# An antibody against a DUF2922 protein, side chain by side chain

The site on this DUF2922 domain-containing protein from Eubacteriales poses a mixed chemical problem. Greasy side chains, exposed backbone and acidic groups lie close together, so an antibody must cover the nonpolar surface without leaving buried polar groups unpaired.

Target sequence: MDTTKKLIMTFNAEGGKSVNFTIDDPKNDLTELEVINAMNLIIEKNIFCPGEVDLVEAVKAKIVETNSTEYDLK

Starting antibody Fv: VH: QITLKESGPTLVKPTQTLTLTCTVSGFSLTDNLVNWIRQPPGKALEWLGVIYPGNLKNYNAAFMSRLTITKDNSKNQVVLTMNNMDPVDTATYYCARAVRVGRRMRIDYWGQGTLVTVSS VL: DIQMTQSPSSLSASVGDRVTITCKASQDIRDNLAWYQQKPGKAPKLLIYDATSLETGVPDRFSGSGYGTDFTFTISSLQPEDIATYFCQQLYDNVLTFGQGTKLEIK

Predicted complex (target, then binder):
């Protein structure tokens, strides 16, 4: 059984584009304020986009947890 | 001299987890991006994802649920982990450096690639 | 995702010929386009970035043009060592996509 967590942060960029950035294995006690502050910092630095498309605003963030169970049929 | 080298298993069974290591030299992972890209035999290159200097990642949505990219800056290693492998995942896997100059990015150095076959 | 469509899928030409390959993006990517050369059994090599800029050490017989959605890659005088697959890539979107490639053969 494997469990993975991802924090997926969604931004709007210039031209109406949606951009996602991911942090793997976010800490368990991550607060909404910490996420908001991290997203605002990412917008302010604006160094993570591949092209000339600037990030404009934070849209949402979610934690996605994936659990997998393997059945060993032997 | 800037180099990247992929290493790991060349044969994986369906449902198994693939782990590939990209060992880099000639640049720092604290200042540079590393992409994972694959090429199925006879098909187009597929971008899997990128890890940024600050440990942010951007994953291709098609692979996000089973893909994790991690790194160890002190070991000069970037690690690809892909769960639940299937025969359609058979491909040559590359790691490649990207540099950002101003607001522009380009992928300038590629590893030699490693063929991973997914078969019973 | 931004789709990149190359034309033609394969091409045969003689040494000294002018070779032209096109790439079309499904939406405006400005000049955020790269061209790569991939020789058989080898990793891709960056030739052109930002649609028109020649990467350091790349011969000037290689050139690129275009803006927006329609892009052209040209080899002004084909050499024997240019046997390869060539493909484009957009770097406009945060999700990177590649053209399917054009296989170039001599004779």
């Amino acid at each position: 059984m494997d469990t993975t967590k991802k924090l997926i942060m969604t931004f709007n960029a210039e031209g109406g584009k949606s951009v996602n950035f991911t942090i793997d294995d976010p800490k368990n006690d991550l607060t909404e304020l910490e996420v908001i502050n991290a997203m605002n910092l990412i917008i302010e630095k604006n160094i993570f986009c591949p092209g000339e498309v600037d990030l404009v605003e934070a849209v949402k963030a979610k934690i996605v947890e994936t659990n997998s169970t393997e059945y060993d049929l032997k | 001299q800037i180099t990247l080298k992929e290493s790991g298993p060349t044969l994986v069974k369906p449902t198994q987890t693939l782990t590939l290591t990209c060992t880099v030299s000639g640049f720092s992972l604290t200042d540079n991006l590393v992409n994972w890209i694959r090429q199925p035999p006879g098909k187009a290159l597929e971008w899997l994802g990128v890890i940024y200097p600050g440990n942010l990642k951007n994953y291709n949505a098609a692979f996000m649920s089973r893909l994790t990219i991690t790194k160890d800056n002190s070991k000069n290693q970037v690690v690809l982990t892909m769960n639940n492998m299937d025969p359609v995942d058979t491909a040559t896997y590359y790691c490649a450096r990207a540099v950002r100059v101003g607001r522009r990015m380009r992928i300038d150095y590629w590893g030699q690639g490693t063929l991973v076959t997914v078969s019973s | 995702d931004i789709q990149m469509t190359q034309s033609p899928s394969s091409l045969s030409a003689s040494v000294g010929d002018r070779v032209t390959i096109t790439c079309k993006a499904s939406q405006d990517i400005r000049d955020n386009l790269a061209w790569y050369q991939q020789k058989p059994g080898k990793a891709p090599k960056l030739l052109i970035y930002d649609a028109t800029s020649l990467e350091t050490g790349v011969p000037d017989r290689f050139s690129g043009s275009g803006y927006g959605t329609d892009f052209t890659f040209t080899i002004s005088s084909l050499q024997p060592e240019d046997i390869a697959t060539y493909f484009c890539q957009q770097l406009y979107d945060n999700v990177l996509t590649f053209g399917q490639g054009t296989k170039l053969e001599i004779k």

All structures and binding outcomes here are computed, with no affinity measurements behind them. Antibody residues are marked VH or VL, unmarked residues belong to the target, and numbering is sequential along each chain. Each trial modifies the baseline, the best design so far.

## The strand and the neighbouring loop

What happens with VH tyrosine 52 to proline, VH lysine 57 to arginine, VL arginine 30 to isoleucine and VL leucine 96 to valine? In order, the originals contact Phe21 and Phe48, Asp24, Glu52, and Pro50.

Prediction: Computed affinity falls. VH Arg57 keeps the Asp24 salt bridge, but the other three replacements largely lose contact, which probably explains the cost.

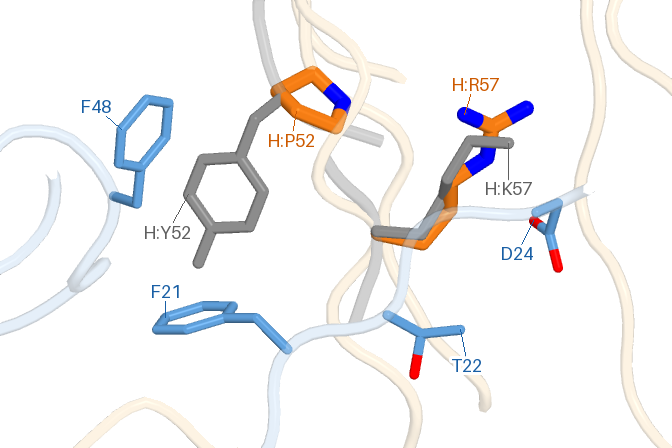
VH lysine 57 to arginine and tyrosine 52 to proline near Phe21, Asp24 and Phe48, with old side chains gray, new ones orange and target residues blue. Dashes in these pictures mark polar contacts in a single prediction; the description keeps to bonds found in a majority of the models.

What about VH lysine 57 to glutamine, VH arginine 100 to tyrosine, VH arginine 103 to histidine and VL asparagine 94 to leucine? The lysine pairs with Asp24 and VH Arg103 with Glu14 and Asp54. VH Arg100 hydrogen-bonds to the Phe48 and Cys49 backbone, and the asparagine to that of Asn20.

Prediction: The set is predicted to impair binding. No reliable bound structure emerges, though lost charge pairing is a plausible cause.

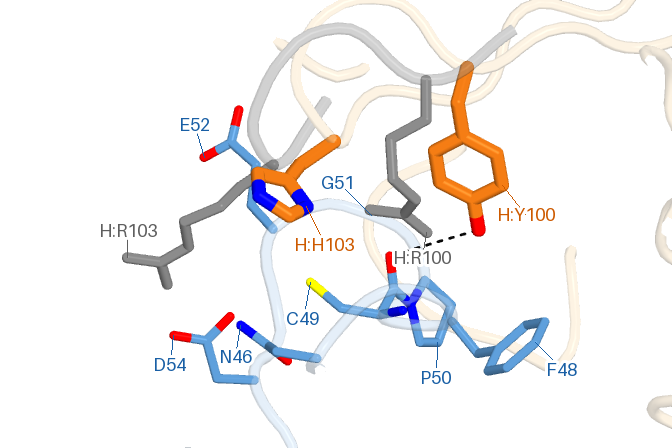
VH arginine 103 to histidine and arginine 100 to tyrosine near Phe48, Cys49, Glu52 and Asp54.

How do VH tyrosine 59 to lysine and VH arginine 104 to asparagine fare? The tyrosine lies against Lys6, Thr22 and Asp24, while the arginine pairs with Glu52.

Prediction: Predicted affinity falls sharply, and the antibody's placement is uncertain. Repulsion from Lys6 may compound the loss of a salt bridge.

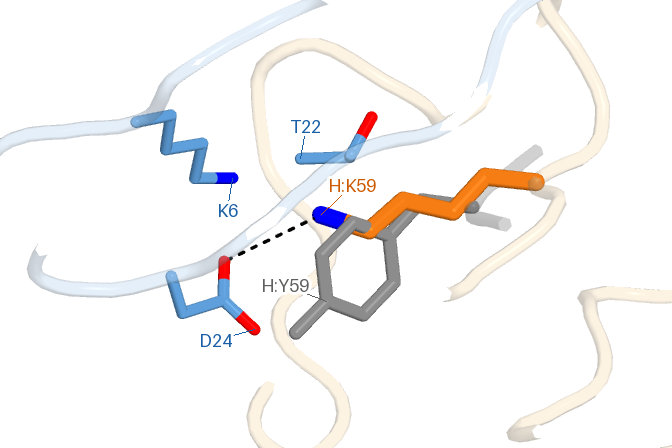
VH tyrosine 59 to lysine near Lys6, Thr22 and Asp24.

What follows from VH tyrosine 52 to histidine, VH leucine 56 to proline, VH arginine 104 to asparagine and VL arginine 30 to threonine? The first two cover Phe21, Ile23, Ile42 and Phe48, and both arginines pair with Glu52.

Prediction: Modelled binding is much weaker, with no dependable geometry. Giving up hydrophobic cover and two positive charges together could account for it.

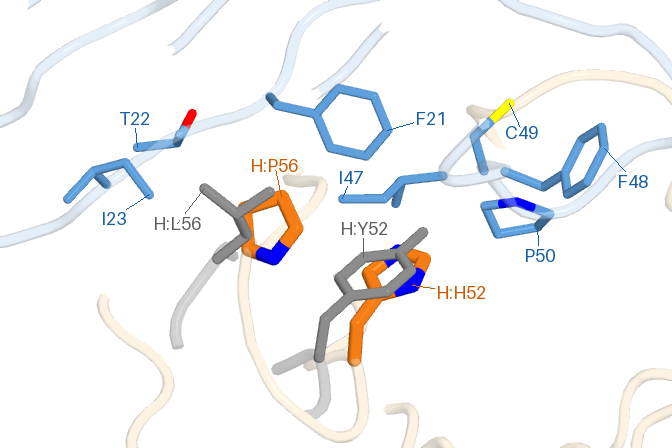
VH leucine 56 to proline and tyrosine 52 to histidine near Phe21, Ile23 and Phe48.

And VH asparagine 58 to glycine, VH tyrosine 59 to asparagine, VL asparagine 32 to arginine and VL leucine 91 to tyrosine? Both original asparagines only graze the target. VH Tyr59 hydrogen-bonds to Asp24, and VL Leu91 shares a backbone hydrogen bond with Gly51.

Prediction: Expected affinity falls. The new contacts cannot be assigned, but losing the VH Tyr59 ring may again contribute.

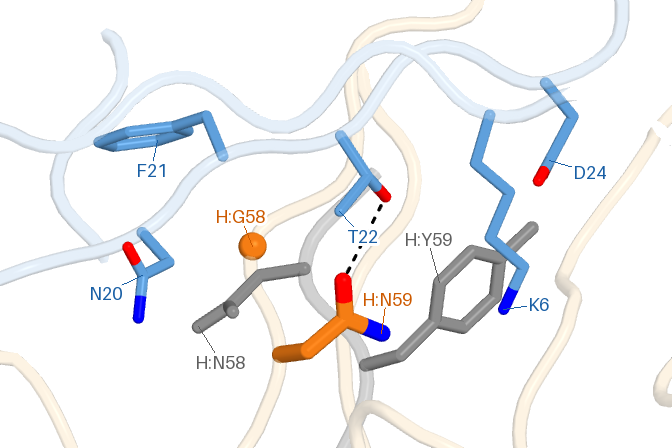
VH tyrosine 59 to asparagine and asparagine 58 to glycine near Lys6, Asn20, Thr22 and Asp24.

## The patch around Ile23 and Phe48

What do VH leucine 56 to glutamate and VH arginine 100 to methionine do? The leucine rests on Ile23, Ile42 and Phe48, and the arginine on Phe48 and Cys49.

Prediction: They are predicted to impair binding, leaving the arrangement unresolved. A carboxylate is probably costly to bury among these nonpolar groups.

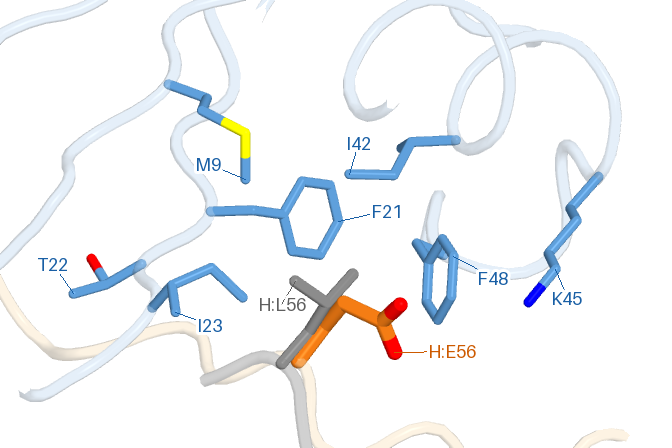
VH leucine 56 to glutamate near Ile23, Ile42 and Phe48.

With those same contacts at stake, what about VH leucine 56 to valine and VH arginine 100 to isoleucine?

Prediction: Computed affinity is about level, and the starting design remains the baseline. The valine touches Phe21, Ile23 and Phe48, while the isoleucine touches Cys49. A smaller aliphatic residue seems tolerable at VH 56, and new VL contacts with Glu52 may offset lost hydrogen bonds.

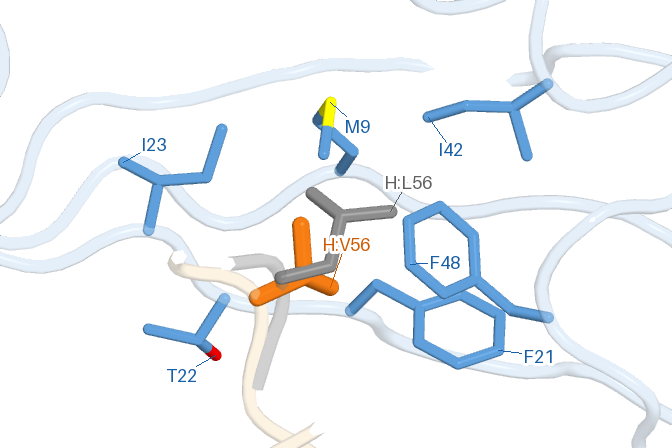
VH leucine 56 to valine near Phe21, Ile23 and Phe48.

## Around Pro50

What comes of VL leucine 91 to isoleucine alone? The leucine makes a backbone hydrogen bond with Gly51.

Prediction: Predicted affinity rises, and this becomes the baseline. Isoleucine keeps that bond and adds packing against Pro50, perhaps because branching nearer the backbone puts a methyl group within reach of the ring.

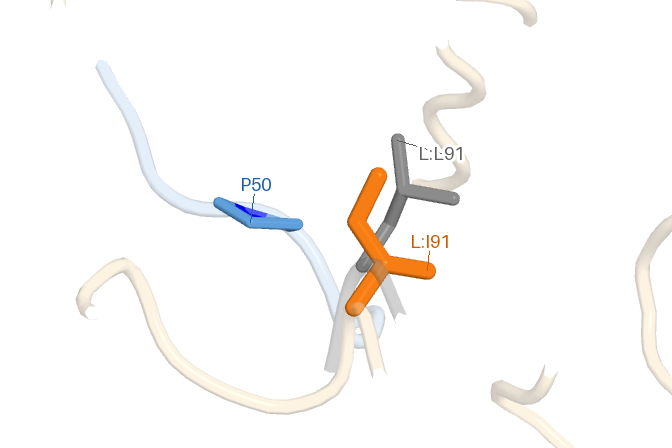
VL leucine 91 to isoleucine beside Pro50.

How does VL asparagine 94 to serine compare? The asparagine touches Pro50 and hydrogen-bonds to the Asn20 backbone.

Prediction: Modelled binding is essentially unchanged, so the replacement is not kept. Serine only brushes Val19 and Pro50, suggesting that the hydrogen bond adds little.

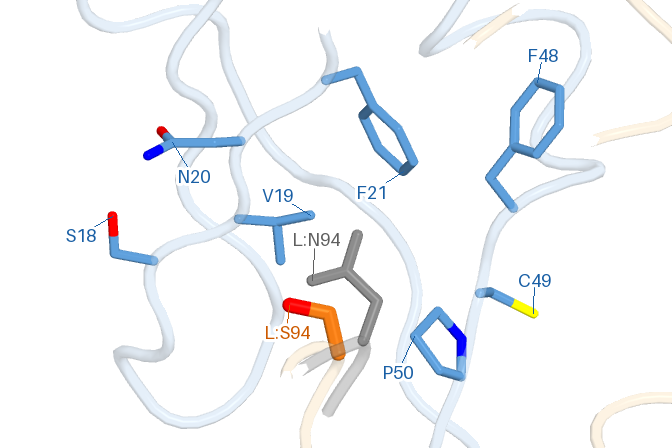
VL asparagine 94 to serine near Val19, Asn20 and Pro50.

## Phe21, Ile47 and their surroundings

What is the effect of VH leucine 56 to tyrosine? In this baseline, the leucine contacts Phe21, Ile23 and Ile42.

Prediction: The replacement is predicted to impair binding. Tyrosine gains Met9, Ile47 and Phe48 but leaves Phe21. The contacts alone do not explain the decline, though the bulky ring may fit awkwardly.

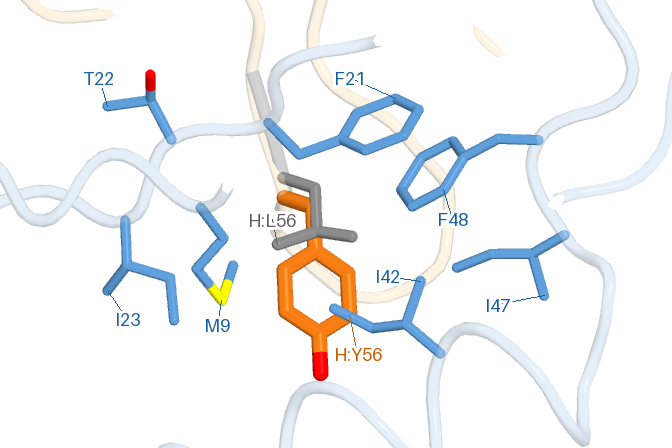
VH leucine 56 to tyrosine near Met9, Phe21, Ile47 and Phe48.

What about VH tyrosine 52 to glycine, VH leucine 56 to isoleucine, VH arginine 104 to serine and VL isoleucine 91 to leucine? The first two meet Phe21, the arginine pairs with Glu52, and VL Ile91 touches Pro50.

Prediction: Computed affinity drops steeply, without a trustworthy structure. Removing both a ring and a salt bridge is a likely cause.

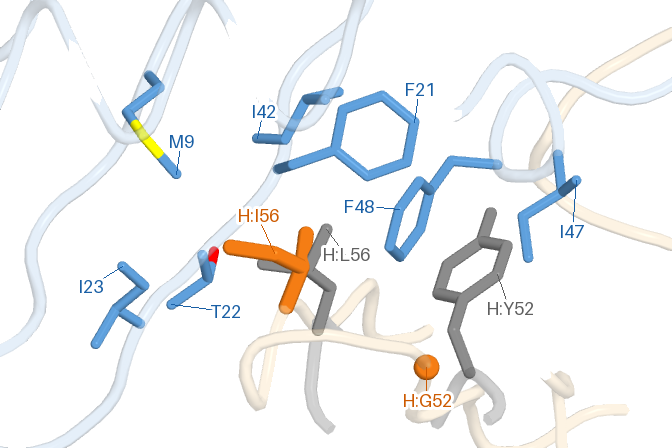
VH leucine 56 to isoleucine and tyrosine 52 to glycine near Phe21, Ile23 and Ile42.

Where do VH tyrosine 52 to aspartate and VL asparagine 94 to phenylalanine lead? The tyrosine contacts Phe21, and the asparagine Asn20 and Pro50.

Prediction: The pair is predicted to improve binding, and both join the baseline. VL Phe94 reaches Val19, Phe21, Phe48, Val53 and Leu55, while VH Asp52 meets Ile47 and Phe48. Burying the new ring plausibly helps, but neither replacement is tested alone.

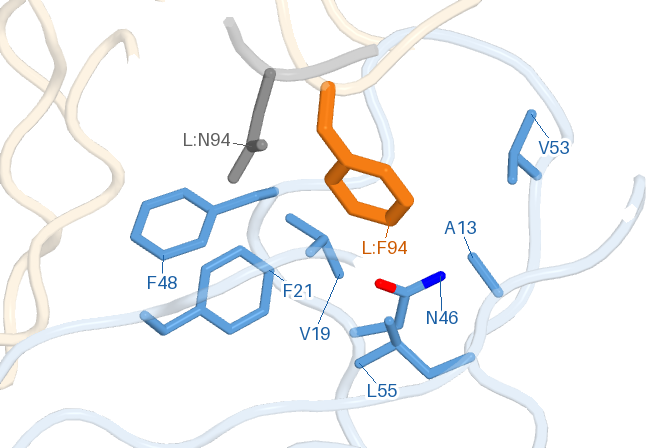
VL asparagine 94 to phenylalanine near Val19, Phe21, Phe48, Val53 and Leu55.

What does VH arginine 100 to leucine do? The arginine now hydrogen-bonds to the backbone of Lys45 and Asn46.

Prediction: Expected affinity falls. Leucine leans on Ile47, but its side chain cannot make those bonds. Since isoleucine is tolerated here in an earlier pair, their value probably depends on the surrounding interface.

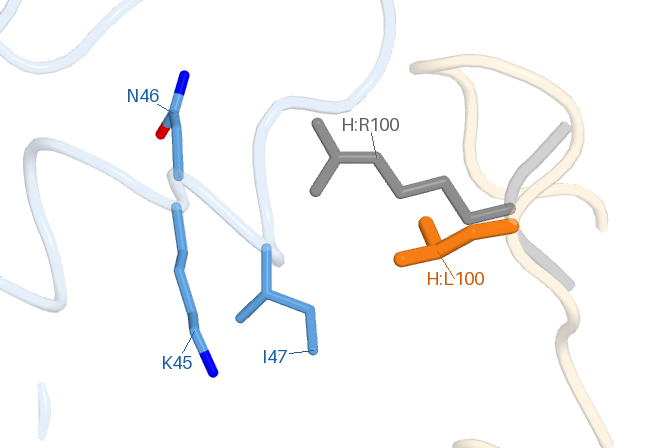
VH arginine 100 to leucine near Lys45, Asn46 and Ile47.

How about VH lysine 57 to histidine, VH asparagine 58 to glutamate, VL aspartate 93 to glycine and VL phenylalanine 94 to arginine? The lysine pairs with Asp24 and the aspartate with Lys17, while the other two contact Phe21 and Phe48.

Prediction: Modelled binding weakens greatly, and no clear binding mode remains. The set probably suffers from losing salt bridges while bringing charges into a greasy patch.

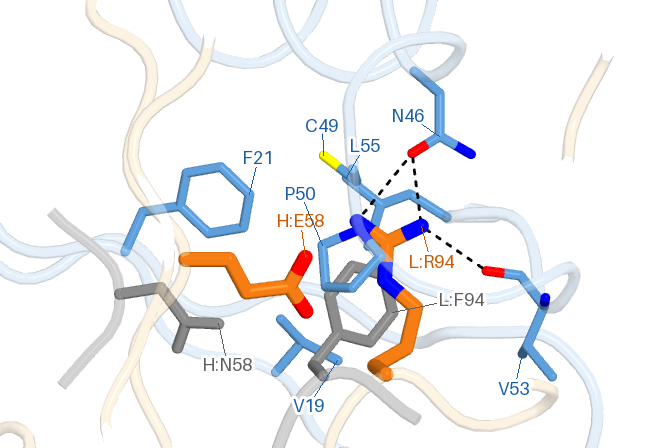
VL phenylalanine 94 to arginine and VH asparagine 58 to glutamate near Val19, Phe21 and Val53.

What results from VH aspartate 31 to serine, VH aspartate 52 to tyrosine, VL isoleucine 91 to leucine and VL valine 95 to proline? VH Asp52 touches Ile47 and Phe48, VL Ile91 touches Pro50 and Gly51, and the others make no lasting contact.

Prediction: Predicted affinity rises greatly, and all four are kept. The antibody shifts, with VH Tyr52 covering Phe21, Ile47 and Phe48 and hydrogen-bonding to the Phe48 backbone. VL Leu91 makes only glancing contact, and the serine and proline make no consistent contact. Aromatic packing and a stiffer VL loop may help, but their shares cannot be separated.

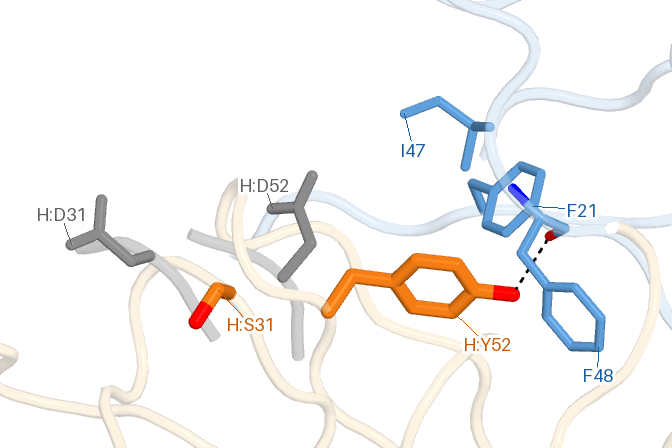
VH aspartate 52 to tyrosine and aspartate 31 to serine, shown with Phe21, Ile47 and Phe48.

## The whole interface

That last variant ranks best overall, with predicted binding far stronger than the start's. It differs from the start only in VH Ser31, VL Phe94 and VL Pro95.

Final antibody Fv: VH: QITLKESGPTLVKPTQTLTLTCTVSGFSLTSNLVNWIRQPPGKALEWLGVIYPGNLKNYNAAFMSRLTITKDNSKNQVVLTMNNMDPVDTATYYCARAVRVGRRMRIDYWGQGTLVTVSS VL: DIQMTQSPSSLSASVGDRVTITCKASQDIRDNLAWYQQKPGKAPKLLIYDATSLETGVPDRFSGSGYGTDFTFTISSLQPEDIATYFCQQLYDFPLTFGQGTKLEIK

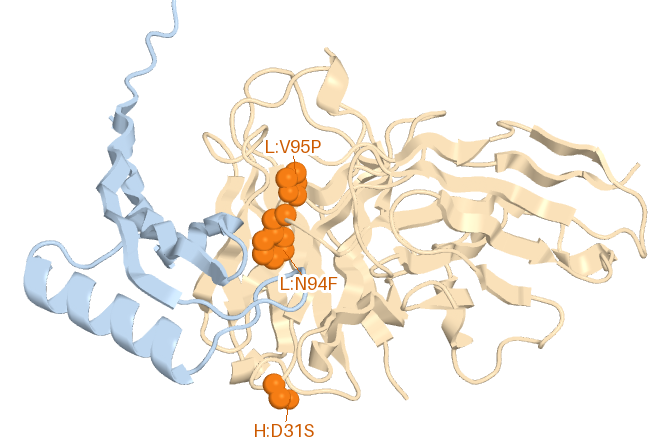
The final complex, with the target pale blue, the antibody pale orange and side chains that differ from the start as orange spheres.

The predictions favor a hydrophobic centre. The best design places rings at VH 52, against Phe21, Ile47 and Phe48, and at VL 94, against Val19 and Pro50. VH 56 suits a modest aliphatic side chain such as leucine.

Around that centre, they favor keeping the polar partners: VH Lys57 and VH Tyr59 at Asp24, VH Arg100 at the loop backbone, and arginines at VH 103, VH 104 and VL 30 near Glu52. Most of this evidence comes from combined replacements. The changes to avoid appear to be tyrosine, proline or glutamate at VH 56, arginine at VL 94, and loss of the VH 59 ring or the VH 104 charge.